Scientist: Leu16 looks like the hub of this site, a greasy residue on a helix of the target, a Bacillus XRE family transcriptional regulator. What should I know about it before we change the binder, a nanobody?

Target sequence: MMVLDTEKVKILRTNLGYSQSYVAEKIGYRNKSIYCNLELGNRQPSITKLVKLAKFLNVTTEEILKESV

Starting nanobody: EVQLVESGGGLVQAGGSLRLSCAASGSISSNNLMGWYRQAPGKQRVVVASINTAGDANYSNSVKGRFTISRDNAKNTVYLQMNSLKPEDTAVYYCWLRDRALNVYWGQGTQVTVSS

Predicted starting complex, target first:
């Protein structure tokens, strides 16, 4: 099962100097707490949000997914 | 290594326009992210806009509808067209580039001053 690689996403975001609020806004979350839970691993993105996140961070979706089990 | 050279800053009246340019030279990957940050006096450096090699642009809310980012991939040059300028836009504007290996490069900055 493929899940978001939360550590890699955090590195990609912070490398660009982006806040969680900025990323949440750009990929269409209503507030930053939803995105915060995504980075904590408490929530998985929909396919649509995954594609937007990868595009926004200038990587492929494959680069920000990992095997869970 | 990558070098970034900004140009186009200056003094302008409120409501006016400026166009910033930033040329990147050196060993530049074909897939990179370029953009602009700005730092107002006494404030943190914040993102203004970014654009990838496919032309997908992103803007901070404070500049949406007024600023337009574009790029010329053949020249590795990014542009920022700044319209309807406000005194709040006064800052040092920094060009930046992130390559595929996640190295981040910064320009020296160019001053933009918007007088009322």
């Amino acid at each position: 099962m493929m899940v978001l690689d939360t550590e890699k996403v955090k590195i990609l975001r912070t490398n660009l100097g982006y806040s969680q609020s900025y990323v949440a806004e750009k990929i269409g979350y209503r507030n930053k707490s939803i995105y915060c839970n995504l980075e904590l691993g408490n929530r998985q993105p929909s396919i649509t949000k995954l594609v937007k996140l990868a595009k926004f961070l200038n990587v492929t979706t494959e680069e920000i997914l990992k095997e869970s089990v | 290594e990558v070098q970034l050279v900004e140009s186009g800053g200056g003094l302008v009246q409120a409501g006016g326009s400026l166009r910033l340019s930033c040329a990147a030279s050196g060993s530049i990957s074909s897939n990179n992210l370029m953009g602009w940050y700005r730092q107002a006096p006494g404030k943190q450096r914040v993102v203004v806009a970014s654009i990838n090699t496919a032309g997908d642009a992103n803007y901070s809310n404070s500049v949406k509808g007024r600023f337009t980012i574009s790029r010329d991939n053949a020249k590795n040059t990014v542009y920022l067209q700044m319209n309807s300028l406000k005194p709040e836009d006064t800052a040092v504007y920094y060009c930046w580039l992130r390559d595929r290996a996640l190295n981040v490069y910064w320009g020296q900055g160019t001053q933009v001053t918007v007088s009322s």

Colleague: Four binder residues meet there. Leu33 and Trp96 pack on Leu16, Arg98 packs on it too, and Tyr37 hydrogen-bonds to its backbone. Around that hub, the binder's Asp56 pairs with the target's Lys55, and its Arg100 with the target's Glu63. Numbering simply counts along each chain. Nothing here has been measured in the laboratory: structures and binding effects alike are predictions.

Scientist: The first step makes two changes: alanine in place of Tyr59 in CDR2, and asparagine in place of Arg98 in CDR3. Tyr59 offers a backbone hydrogen bond to the target's Lys26. Arg98 reaches the backbone of Leu12 and Leu57, the side chain of Asn15, and Leu16. What happens?

Colleague: The pair is predicted to diminish binding, so the starting design stays the working design. No reliable interface comes out of the model, so the new contacts are unknown. Asparagine is shorter than arginine and uncharged, which may cost some of that reach, but the two changes can't be separated here.

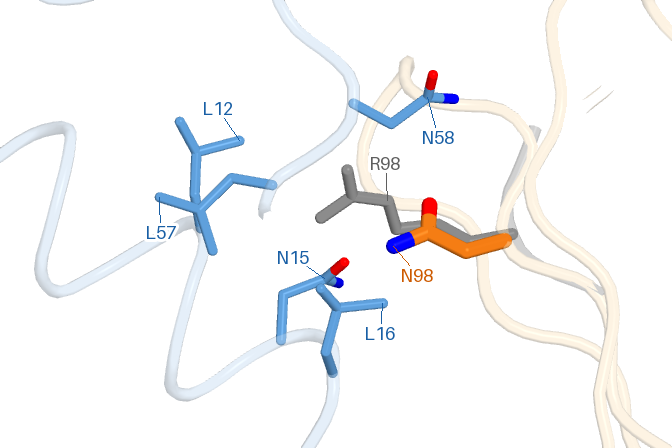
Asparagine in place of the binder's Arg98, laid onto the earlier pose, near the target's Leu12, Asn15, Leu16, Leu57 and Asn58; old side chain gray, new one orange, target residues blue. Here and below, any dashes link polar atoms that lie close in one sampled model; the discussion ignores those that don't recur across predictions.

Scientist: Next, aspartate in place of Asn31 in CDR1, together with tyrosine in place of Asp56 in CDR2. Asn31 hydrogen-bonds to the target's Asn58, while Asp56 packs on Lys55 and forms a salt bridge with it.

Colleague: This double change is computed to be unfavorable, and the working design is kept. The model can't place the variant with confidence. Tyrosine has no negative charge to offer Lys55, a likely loss, though the change at Asn31 may matter as well.

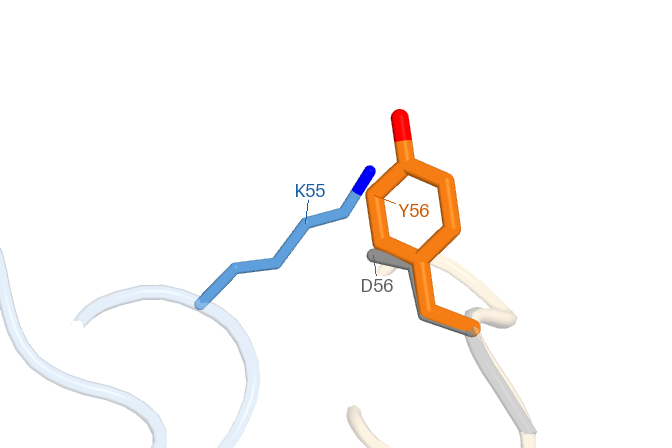
Tyrosine in place of the binder's Asp56, laid onto the earlier pose, beside the target's Lys55.

Scientist: Then threonine in place of Arg98, on its own. The old side chain is the one that touches Leu12, Asn15, Leu16 and Leu57.

Colleague: It is expected to be a weaker binder, so Arg98 remains. Again there are no dependable new contacts to read. Threonine is short and neutral, so it probably can't span the same group of target residues.

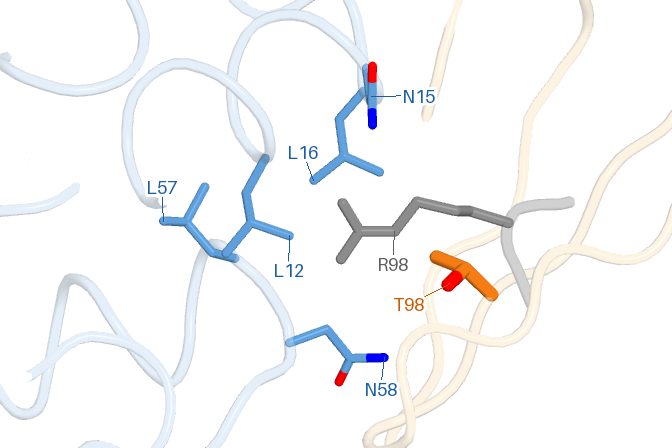
Threonine in place of the binder's Arg98, near the target's Leu12, Asn15, Leu16, Leu57 and Asn58.

Scientist: Back to Tyr59: phenylalanine in its place removes only the hydroxyl. The contact listed there is the backbone hydrogen bond to Lys26.

Colleague: Even that small change is predicted to diminish binding, and the working design stands. The variant's interface is uncertain. Since the known contact runs through the backbone, it doesn't explain the result.

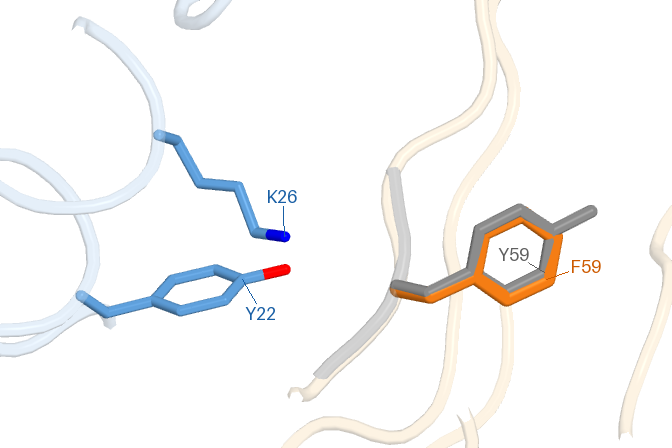
Phenylalanine in place of the binder's Tyr59, laid onto the earlier pose, near the target's Tyr22 and Lys26.

Scientist: What about isoleucine in place of Leu102 in CDR3? Leu102 packs on the target's Leu12 and makes a backbone hydrogen bond to Asn15.

Colleague: The change is computed to be unfavorable and isn't carried forward. No trustworthy contacts emerge. Isoleucine is as greasy as leucine and the same size, so the difference may lie in its shape.

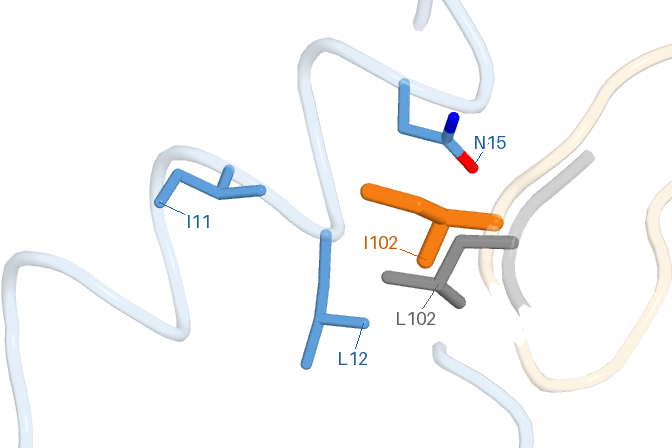
Isoleucine in place of the binder's Leu102, laid onto the earlier pose, near the target's Ile11, Leu12 and Asn15.

Scientist: The following step puts arginine in place of Tyr59, whose backbone bonds to Lys26.

Colleague: That is expected to be a weaker binder, leaving the working design as it was. Its interface can't be modelled reliably. A positive charge near Lys26 is a plausible handicap.

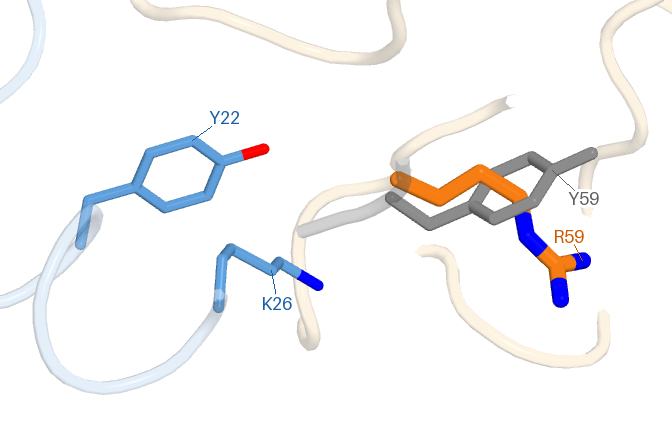
Arginine in place of the binder's Tyr59, near the target's Tyr22 and Lys26.

Scientist: And valine in place of Leu102, the residue that packs on Leu12 and bonds to Asn15 through its backbone?

Colleague: Binding is predicted to diminish here too, so Leu102 stays. The new contacts remain unclear. Valine is smaller than leucine and, like isoleucine, branches close to the backbone; either could disturb the packing on Leu12.

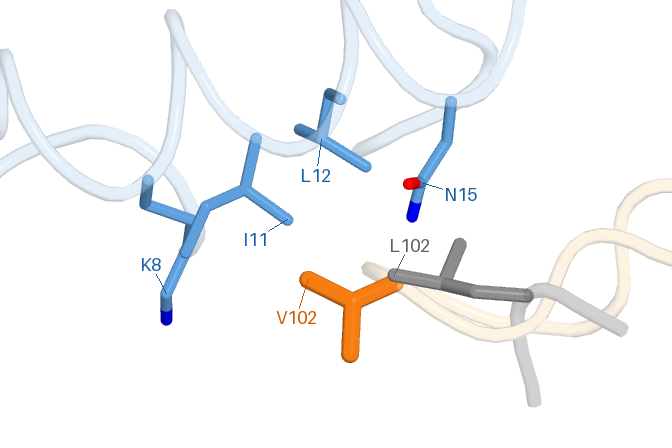
Valine in place of the binder's Leu102, near the target's Lys8, Ile11, Leu12 and Asn15.

Scientist: Now valine in place of Tyr59, where the backbone hydrogen bond to Lys26 is the contact to watch.

Colleague: This one is expected to be a stronger binder, and it becomes the working design. Val59 keeps the backbone bond to Lys26. Nearby, Tyr37 gains a hydrogen bond to the backbone of Gly17 and packs on Tyr18, while the binder's Asn58 packs on Lys26. Ser50 loses its hydrogen bond to Tyr18, and Lys64 no longer sits close to Lys26. Perhaps a compact, nonpolar side chain suits this spot better than a bulky one.

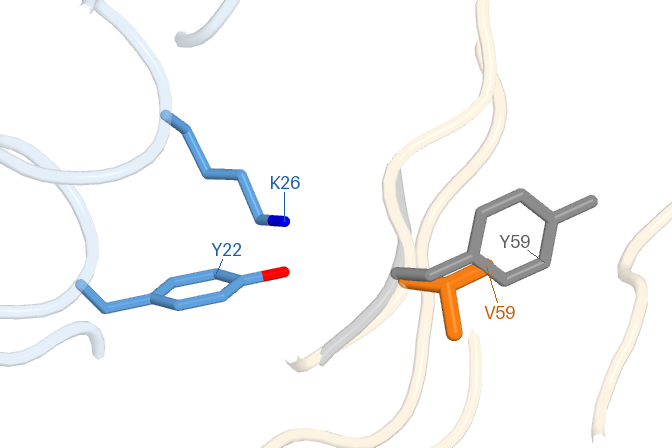
Valine in place of the binder's Tyr59, near the target's Tyr22 and Lys26.

Scientist: With Val59 in place, the next step is leucine in place of Trp96 in CDR3. The tryptophan packs on Leu16.

Colleague: It is computed to be unfavorable, so Trp96 is retained. The binder shifts, and Leu96 hardly meets Leu16. Tyr37 now packs on Leu16 but loses its hydrogen bond to that residue's backbone, Leu33 lets go of Leu16, and Asn31 loses the target's Asn58. Leucine is smaller than tryptophan and probably covers less of the hub.

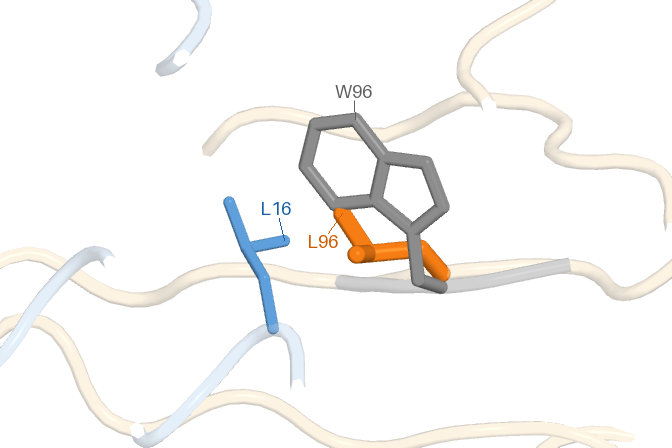
Leucine in place of the binder's Trp96, with the old binder laid onto the new pose, at the target's Leu16.

Scientist: Then two changes in CDR2: asparagine in place of Ser50, which makes only slight contact with Tyr18, and proline in place of Ala57, which has no steady contact.

Colleague: Together they are predicted to boost binding by a large margin, and both are carried forward. Asn50 hydrogen-bonds to Tyr18 and packs on it; Pro57 makes a backbone hydrogen bond to Lys26. The binder also shifts: its Asn58 gains a backbone bond to Tyr18, and Tyr37 packs on Leu16, while Leu33 leaves Leu16. Asparagine is longer than serine, which may help it reach Tyr18, but the gain can't be divided between the two changes.

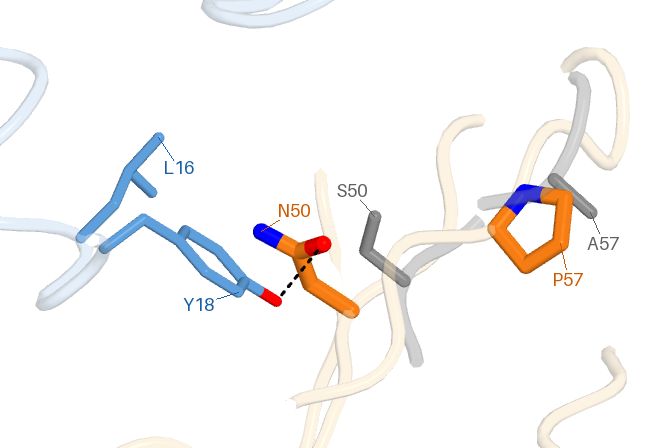
Asparagine in place of the binder's Ser50 and proline in place of its Ala57, near the target's Leu16 and Tyr18.

Scientist: On this new working design, consider leucine in place of Asn31, which hydrogen-bonds to the target's Asn58.

Colleague: It is expected to be a much weaker binder, and Asn31 stays. Leu31 makes little contact with Asn58. Its nonpolar side chain can't replace the hydrogen bond, the likeliest reason for the loss.

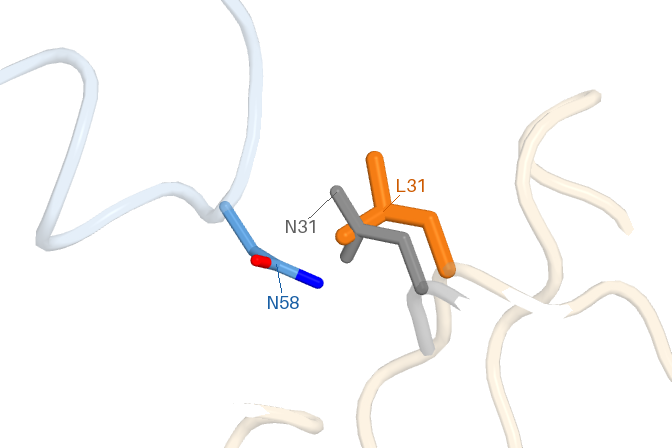
Leucine in place of the binder's Asn31, near the target's Asn58.

Scientist: Next is arginine in place of the binder's own Asn58. That asparagine packs on Tyr18, Tyr22 and Phe56, hydrogen-bonds to Lys26, and makes a backbone bond to Tyr18.

Colleague: The change is computed to be strongly unfavorable; the working design is unchanged. No firm interface is modelled. Arginine brings bulk and a positive charge close to Lys26, and either could hurt.

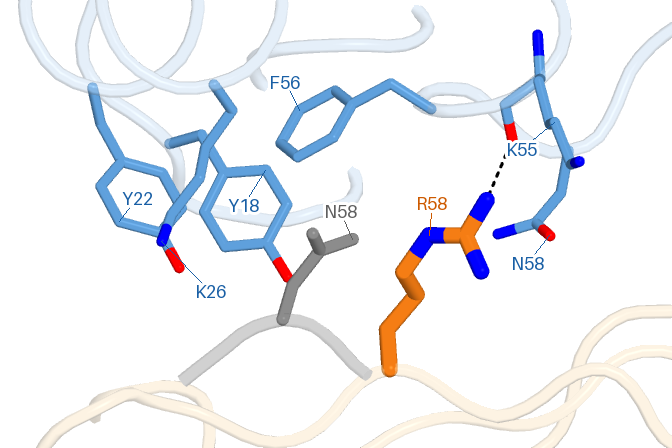
Arginine in place of the binder's Asn58, near the target's Tyr18, Tyr22, Lys26, Lys55, Phe56 and Asn58.

Scientist: Another pair: isoleucine in place of Leu33, which now packs on the target's Asn58, and glutamate in place of Trp96, which packs on Leu16.

Colleague: Binding is predicted to diminish greatly, so neither is kept. The new contacts can't be trusted. A charged glutamate is a poor match for greasy Leu16, though the share due to Ile33 is unknown.

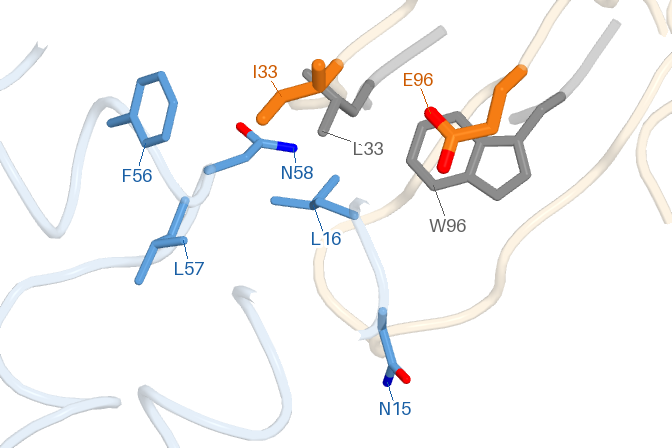
Isoleucine in place of the binder's Leu33 and glutamate in place of its Trp96, near the target's Asn15, Leu16, Phe56, Leu57 and Asn58.

Scientist: Then aspartate in place of the binder's Asn58, with tyrosine in place of Val59. Asn58 has the contacts just described, and Val59 now makes its backbone hydrogen bond to Tyr22.

Colleague: This is expected to be a far weaker binder, and the working design stands. Asp58 forms a salt bridge with Lys26 and packs on Phe56, but loses its contacts with Tyr18 and Tyr22. Tyr59 bonds to Lys26 through its backbone. Asn50 stops packing on Tyr18, and Asn31 loses the target's Asn58. The new salt bridge apparently doesn't repay those losses, but this step can't say which change does the harm.

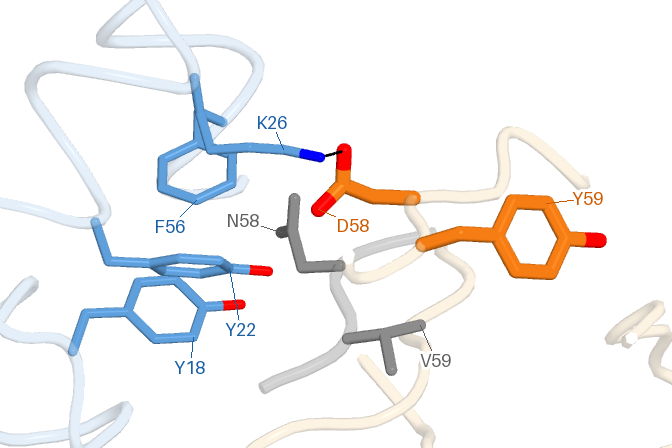
Aspartate in place of the binder's Asn58 and tyrosine in place of its Val59, near the target's Tyr18, Tyr22, Lys26 and Phe56.

Scientist: What if serine stands in place of both Trp96 and Leu102? They pack on Leu16 and Leu12.

Colleague: The double change is computed to be highly unfavorable and is dropped. The variant has no well-defined interface. Serine is small and polar, so both greasy contacts probably suffer, in proportions we can't assign.

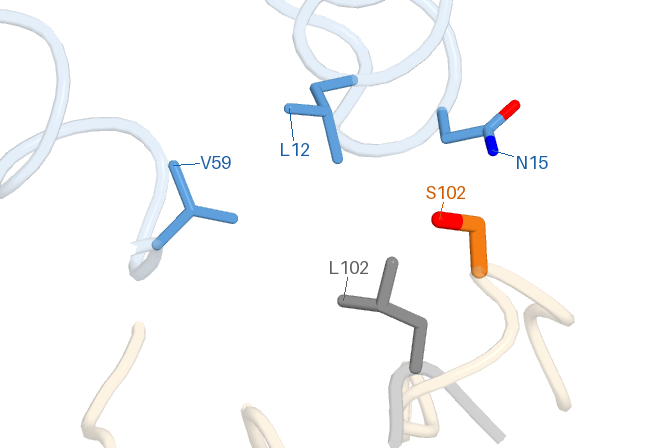
Serine in place of the binder's Leu102, near the target's Leu12, Asn15 and Val59.

Scientist: Now glutamine in place of Arg98, which in the working design hydrogen-bonds to the backbone of Leu57.

Colleague: It is predicted to diminish binding, so the arginine remains. Gln98 only grazes Leu16, and the bond to Leu57 is gone. Glutamine is polar but shorter and uncharged, which fits the earlier results here.

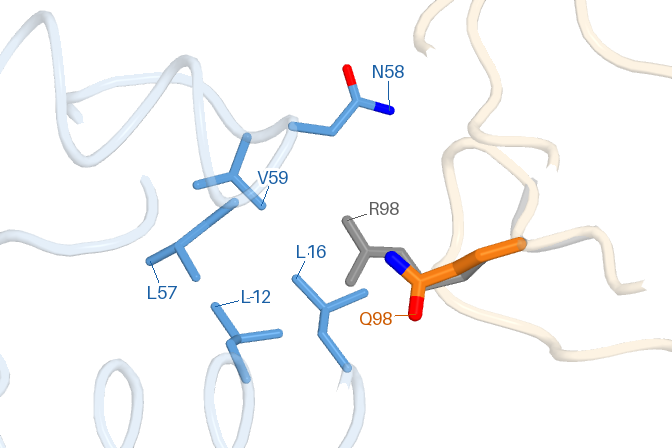
Glutamine in place of the binder's Arg98, near the target's Leu12, Leu16, Leu57, Asn58 and Val59.

Scientist: And aspartate in place of the binder's Asn58 alone, keeping Val59? Asn58 still touches Tyr18, Tyr22, Lys26 and Phe56.

Colleague: On its own it is expected to be a much weaker binder, and it isn't adopted. Asp58 gains a salt bridge with Lys26 and a hydrogen bond to Tyr22, and packs on Lys26 and Phe56. Arg98 also gains Asn15. Yet the contacts with Tyr18 vanish, Asn50 no longer packs there, and Asn31 loses the target's Asn58. So aspartate is harmful by itself, perhaps because a neutral side chain suits this mixed, partly aromatic pocket better.

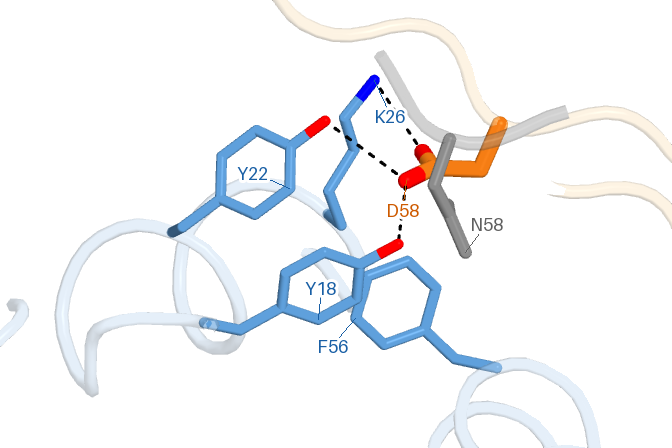
Aspartate in place of the binder's Asn58, near the target's Tyr18, Tyr22, Lys26 and Phe56.

Scientist: Which design is best overall?

Colleague: The one carrying Asn50, Pro57 and Val59, predicted to bind far better than the start.

Best design: EVQLVESGGGLVQAGGSLRLSCAASGSISSNNLMGWYRQAPGKQRVVVANINTAGDPNVSNSVKGRFTISRDNAKNTVYLQMNSLKPEDTAVYYCWLRDRALNVYWGQGTQVTVSS

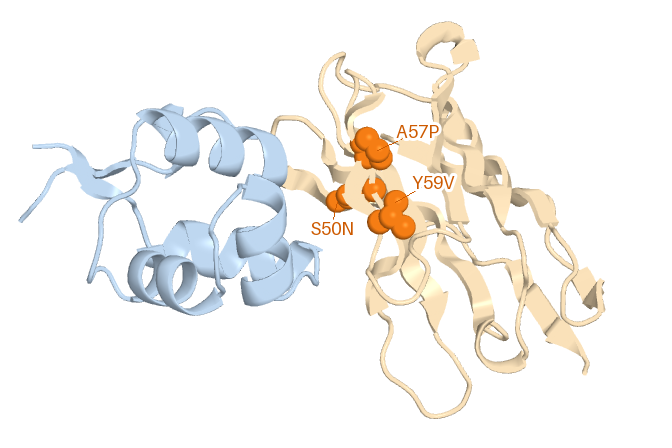
The whole final complex, with the target pale blue, the binder pale orange, and the side chains that differ from the start shown as orange spheres.

Scientist: So what does this target want from a binder?

Colleague: The predictions favor a large aromatic at position 96 over Leu16, and leucine at 102 against Leu12; even close relatives of leucine do worse there. They favor a long, charged arginine at 98, since every shorter, neutral substitute tried comes with a loss, one of them in a pair.

In CDR2, they favor a neutral asparagine at 58, among Tyr18, Tyr22, Lys26 and Phe56: either charge is costly, even when it pairs with Lys26. Valine suits 59 better than tyrosine, and Asn50 with Pro57 helps as a pair. In CDR1, a polar asparagine at 31 should face the target's Asn58, not a greasy residue.

Asp56 opposite Lys55 and Arg100 opposite Glu63 look worth keeping, but the first is tested only alongside another change and the second not at all. Leu33 is similarly unresolved. Above all, avoid trading the snug fit around Tyr18 for one extra salt bridge.